# A helical minibinder against a Parcubacteria HIT domain protein

A tyrosine stands out from a helix of the target, a HIT domain-containing protein from the Parcubacteria group. To one side of it runs a nonpolar surface of methionine, valine and leucine, and nearby lies a strand carrying a second tyrosine. A 65-residue minibinder covers this site with two helices and their connecting loop. All structures and changes in binding described here are predicted, and none is measured.

Target sequence: MDCIFCKIIAGEIPCHKVIENDQILAFLDIGPVSVGHTLFVPKRHAENLAVGSVEEAVDLMKAVYTTAPAIMKAVGASGYNLGMNHGLAAGQDVFHTHLHLMPRVDGVERAFVKMHPTQEELAKVAVKIRAEIAV

Starting binder: SRAELMQGFMQEFMDAPQRIDARIRREPGYSQNSPPARRGNREFNRILDRAGRRLRRALAELAKQ

In silico complex, binder last:
Amino acid sequence: MDCIFCKIIAGEIPCHKVIENDQILAFLDIGPVSVGHTLFVPKRHAENLAVGSVEEAVDLMKAVYTTAPAIMKAVGASGYNLGMNHGLAAGQDVFHTHLHLMPRVDGVERAFVKMHPTQEELAKVAVKIRAEIAV
Amino acid sequence: SRAELMQGFMQEFMDAPQRIDARIRREPGYSQNSPPARRGNREFNRILDRAGRRLRRALAELAKQ
């Protein structure tokens, strides 16, 4: 198995975890387009939604809805974009289903240029988000 | 196709959290884990579960073709 997200789910590669339940892992994107940019992934490997289950799609959206307020509060955002790249033509570079949550402060023009935070900066953001979830 | 049905489901709900929360967050006493927030979670879950059942039926119908 050479899927990087499967390795993250198995704990073989570290991540900046946001939430985890039996079906879903959410962690910070290491090349975020905004502070708090979070990936929500089903734990079962599927390359994309087309080969995934309805239950996984439902679980992803439930996780997004319950988690987004904590992410927004932790980073001072007032809204967010959700996105999913499907296939190489759409820019999918990891073939494991994942949903992007991208916090936004000013929503007139949305930049998709990647930031380059340090691992320490990412860790601090993750700690802030988890603290808001626990409240 | 299956891909189209699955993507349509996800697209339908990509904006829904913000729409529901816009109403709920205006309620007096709103905060995380507050009664208004819990009502919003239950409302979203009900809507999503119904849509999921519709999607399962649509996928089953597609599989007959």

The helical tyrosine is the target's Y65, and the nonpolar surface includes its L49, V54, A57, V58 and M61. Each trial makes one or more substitutions in the parent, the best binder so far, and is compared with it.

## The phenylalanines around target M61

Trial 1, F13E, ranks worse than the starting design. In the parent, F13 on binder helix 1 rests against target M61, while the variant has no reliable bound pose. Glutamate probably fits poorly because it brings a charge to a nonpolar contact.

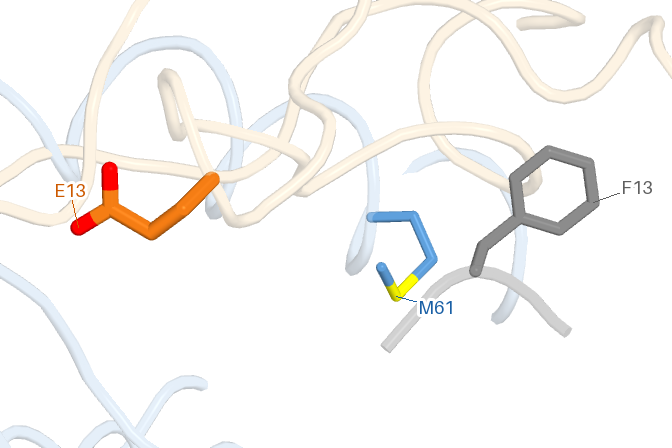
F13E is laid onto the parent's pose beside target M61, with the old side chain in gray, the new one in orange and the target in blue. Throughout, dashed lines are the polar contacts of just the one model drawn; the text goes by what most predictions agree on, which may be fewer bonds.

In trial 2, F44D is predicted to be deleterious. Binder F44 reaches from helix 2 to both M61 and Y65 of the target, and with aspartate there the complex cannot be modelled with confidence. A short, charged side chain is unlikely to replace a ring that spans these residues.

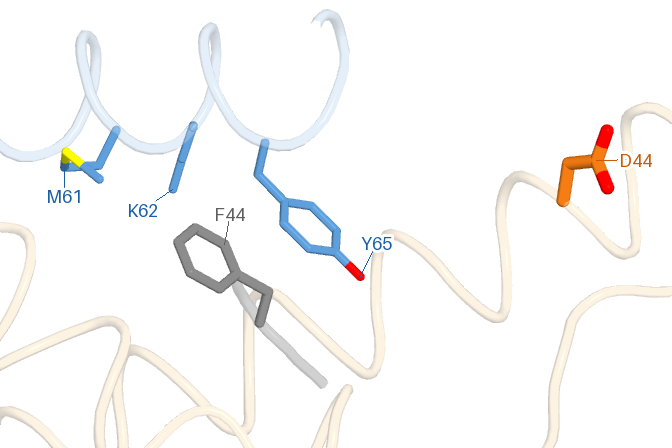
F44D is overlaid on the parent's pose, with target M61, K62 and Y65.

## The patch at target V54 and the neighboring strands

L55F, in trial 3, underperforms the parent in silico. The leucine on binder helix 2 lies against target V54, but the variant's placement is uncertain. Since phenylalanine is also hydrophobic, size or shape is the likelier problem.

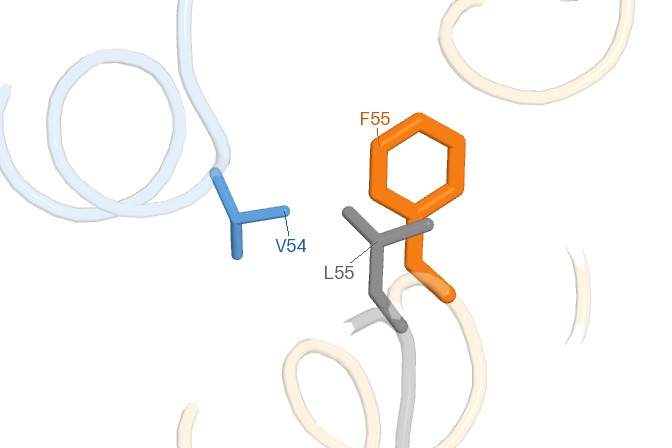
L55F is shown beside target V54.

Trial 4 makes M6V, which ranks worse. M6 on binder helix 1 touches target L49 and V54, and no dependable pose emerges with valine. Being shorter and branched near the backbone, valine may not reach both partners, and it is also less favorable in a helix.

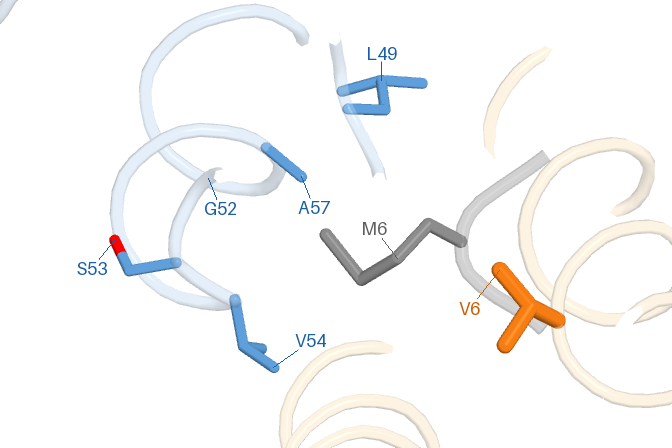
M6V is placed on the parent's pose near target L49, V54 and A57.

The pair M14Y+L55W in trial 5 is predicted to be deleterious. The parent sets M14 against the target's strand residues L82 and L99, and L55 against target V54. The variant's contacts cannot be assigned reliably. Either larger ring could crowd its site, which at binder position 55 would agree with L55F, but their effects are not separated.

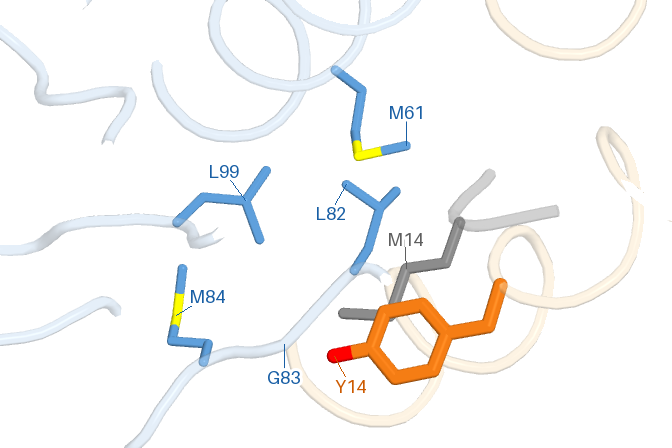
M14Y appears among target M61, L82, G83, M84 and L99.

## Around target Y65 and Y80

Trial 6, D21H, ranks far better and becomes the parent. The aspartate on binder helix 1 only grazes target Y65 and P69. Histidine packs against both and against target Y80, while forming hydrogen bonds to the Y65 backbone and to Y80. Its ring offers a flat face and polar nitrogens, which plausibly suits a site that is both aromatic and polar.

Other contacts shift too. Binder M10 gains target M84, binder P17 gains target Y80, and binder Q18 trades a hydrogen bond to the Y80 backbone for one from its own backbone to Y80. Binder N33 loses its bond to the target's V135 backbone, and binder N41 leaves target Y65.

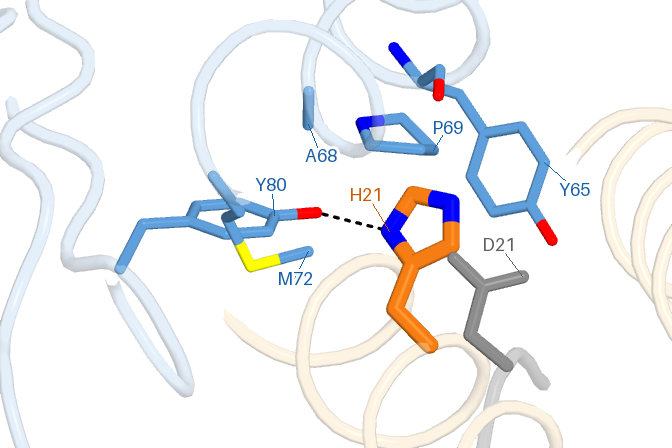
D21H is shown with target Y65, A68, P69, M72 and Y80.

F44I, in trial 7, underperforms the new parent by a wide margin in silico. The phenylalanine's packing against target M61 and Y65 gives way to an uncertain pose. Isoleucine is nonpolar, so hydrophobicity alone seems insufficient without the reach and flat surface of the ring.

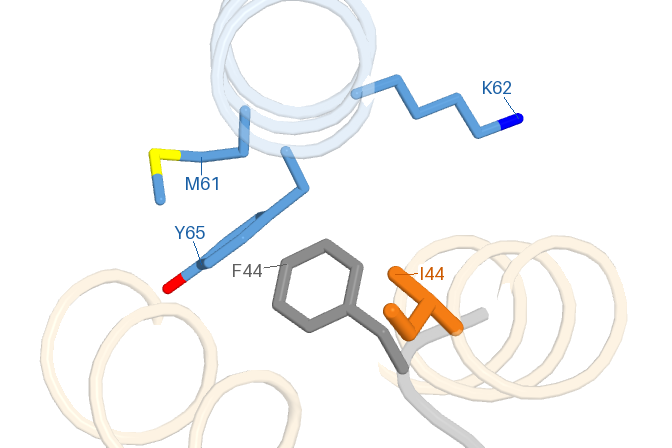
F44I is drawn with target M61, K62 and Y65.

In trial 8, M14R is predicted to be strongly deleterious. Binder M14 contacts target L82 and G83 in this parent, whereas the arginine variant finds no convincing placement. A large, charged group is probably hard to accommodate against this nonpolar stretch of strand.

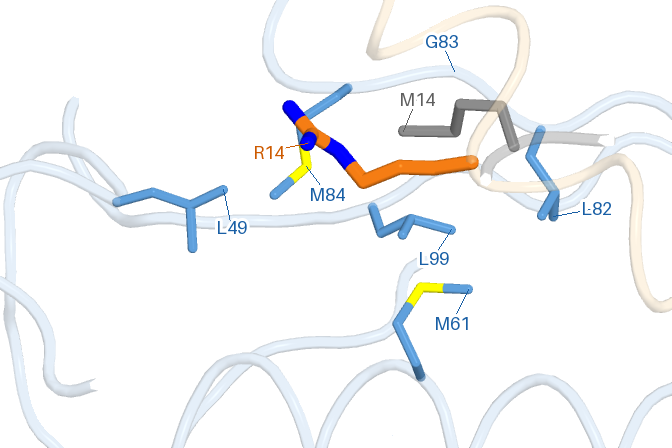
M14R is superimposed on the parent's pose among target residues including M61, L82, G83 and L99.

Trial 9 introduces F44K and ranks far worse. The binder gives up the ring that meets target M61 and Y65, and its pose is again unreliable. Acidic, branched nonpolar and basic replacements all fall behind, suggesting that loss of the ring is the common cause.

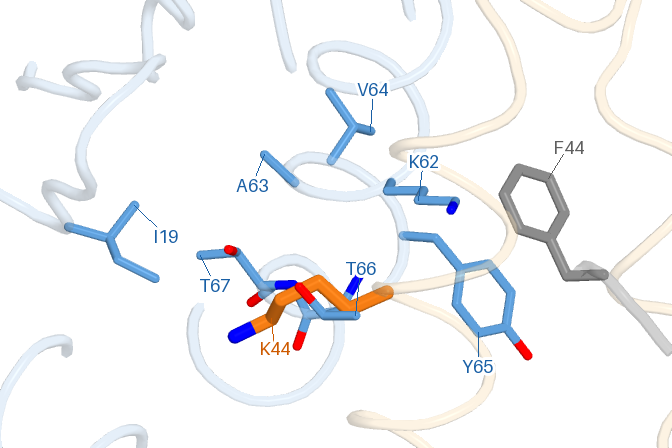
F44K is laid onto the parent's pose, with target residues including K62, Y65 and T66.

## The binder loop and the contact at target A57

Q32L, in trial 10, outperforms the parent in silico and is carried forward with D21H. Glutamine in the binder loop lies against target P69 and A70. Leucine keeps P69 and exchanges A70 for target K73 and E132. Although these two are charged, their side chains have nonpolar stems, which may give leucine a suitable surface.

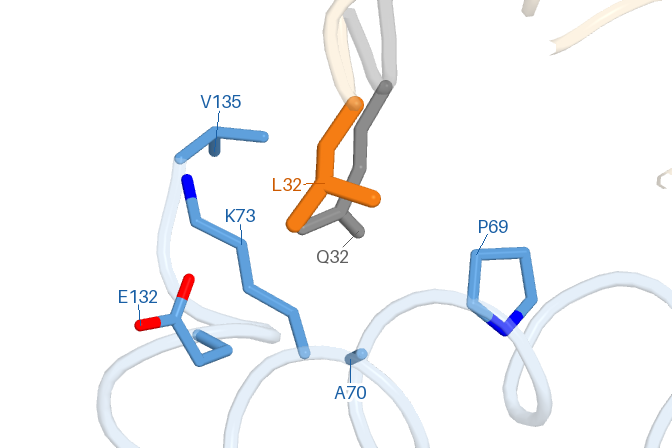
Q32L is shown near target P69, A70, K73, E132 and V135.

Trial 11, F9N, is predicted to be highly deleterious. F9 on binder helix 1 covers target A57, and the variant yields no trustworthy complex. The smaller, polar asparagine would probably leave that nonpolar spot poorly covered.

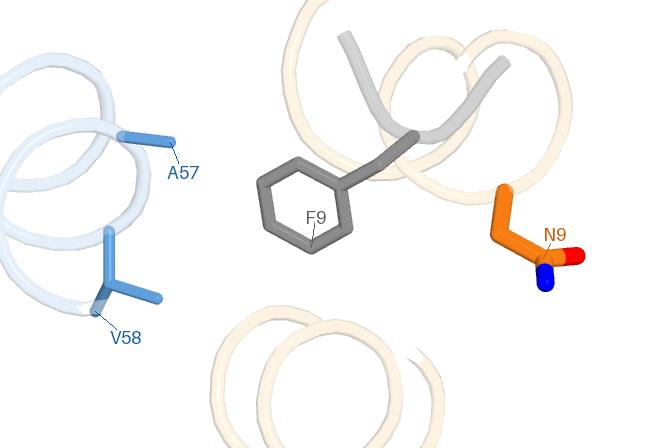
F9N is overlaid on the parent's pose beside target A57 and V58.

With N33L in trial 12, the design ranks far worse. This binder loop asparagine only brushes target V135 in the parent, yet the variant cannot be placed with confidence. The contacts do not explain the result, though asparagine may support a loop shape that leucine disfavors.

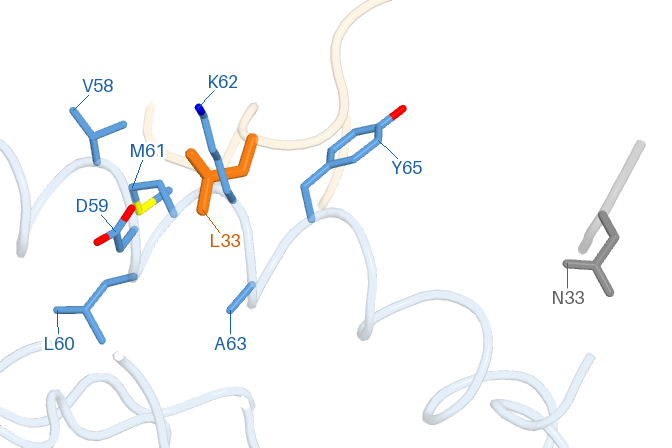
N33L is set onto the parent's pose, with target residues including V58, M61, K62 and Y65.

## Along the target helix from V54 to P69

Trial 13 combines F13M+G52E and is predicted to be beneficial, so both substitutions join the parent. Methionine preserves the contact of binder position 13 with target M61. On binder helix 2, G52 hardly reaches target V54 and V58, whereas glutamate packs against V58. Elsewhere, binder P17 gains target Y65 and loses target L82, while binder M6 and L48 lose target A50 and M61, respectively.

Methionine retains the nonpolar character that F13E removes, and replacing glycine may steady the helix as well as add surface. Neither substitution is tested alone, so the credit belongs to the pair.

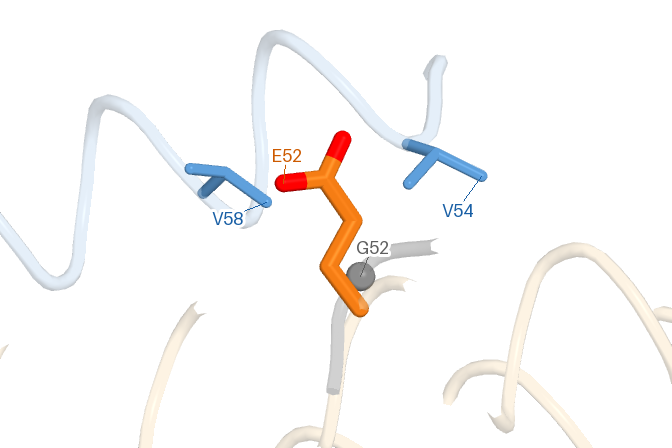
G52E is drawn beside target V54 and V58.

H21L+N33V, in trial 14, greatly underperforms in silico. The parent's H21 packs among target Y65, P69, M72 and Y80 and hydrogen-bonds to Y80 and the Y65 backbone, while its N33 has no consistent partner. The variant's pose is unresolved. Leucine cannot make the histidine's side-chain hydrogen bonds, but N33L shows that the loop position is also sensitive, so either substitution could be responsible.

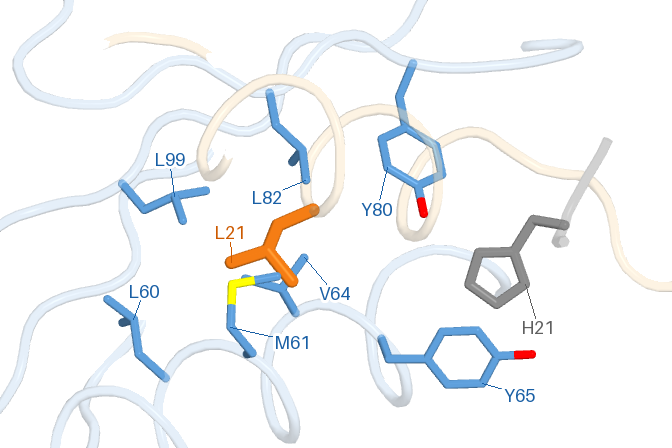
H21L is placed on the parent's pose among target residues including M61, Y65, Y80 and L82.

In trial 15, R56V is predicted to be roughly neutral, and the parent keeps arginine. R56 on binder helix 2 leans on target V54, which valine scarcely reaches, and binder L32 also loses target E132. These contacts appear to contribute little.

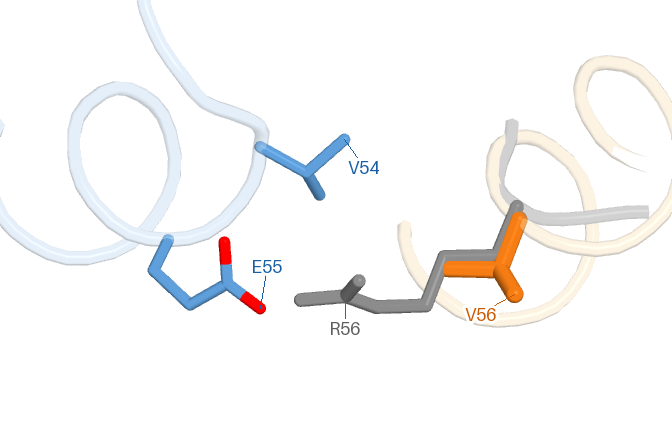
R56V is shown with target V54 and E55.

Trial 16, P17A, ranks better and is kept. The binder's proline packs against target M61, Y65 and Y80, and alanine retains only the backbone hydrogen bond to Y80. Binder M14 gains target M61 and L99, while binder Q18 loses its backbone bond to target Y80 and binder L32 loses target E132. Proline lacks the amide hydrogen needed within a regular helix, so alanine may relax helix 1 and let M14 settle more fully.

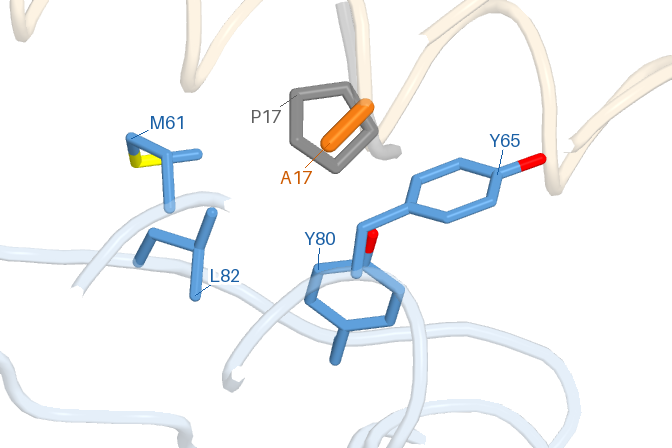
P17A appears with target M61, Y65, Y80 and L82.

## The whole interface

The best design comes from trial 16 and carries F13M+P17A+D21H+Q32L+G52E. It ranks far better than the start, and its interface is predicted with confidence.

Final binder: SRAELMQGFMQEMMDAAQRIHARIRREPGYSLNSPPARRGNREFNRILDRAERRLRRALAELAKQ

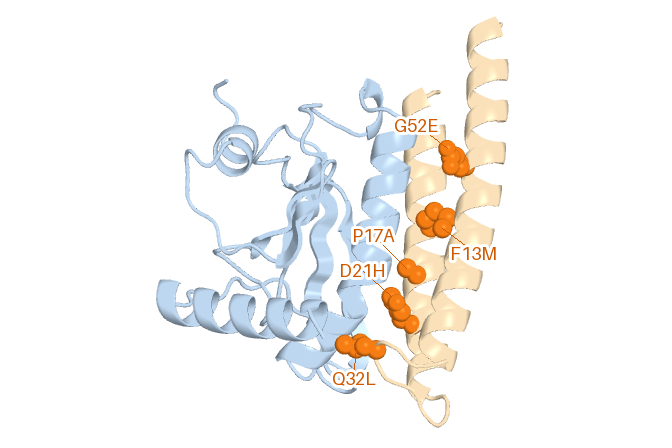
The final complex shows the target in pale blue and the binder in pale orange, with side chains that differ from the start as orange spheres.

The predictions favor a binder that combines fitted nonpolar packing with hydrogen bonds around target Y65 and Y80. The clearest preferences are histidine at binder position 21, engaging both tyrosines, phenylalanine at 44, spanning target M61 and Y65, and phenylalanine at 9, over target A57. Methionine suits binder positions 6 and 14, leucine suits 32 and 55, and alanine is preferred to proline at 17. Binder M13 and E52 are favored as a pair, while position 56 accepts either arginine or valine.

On the binder, the predictions argue against glutamate at 13, arginine at 14, a small polar residue at 9, a short branched one at 6, an aromatic ring at 55 and removal of the ring at 44. They also favor keeping asparagine at 33, where sparse contact with the target does not make the position free to change.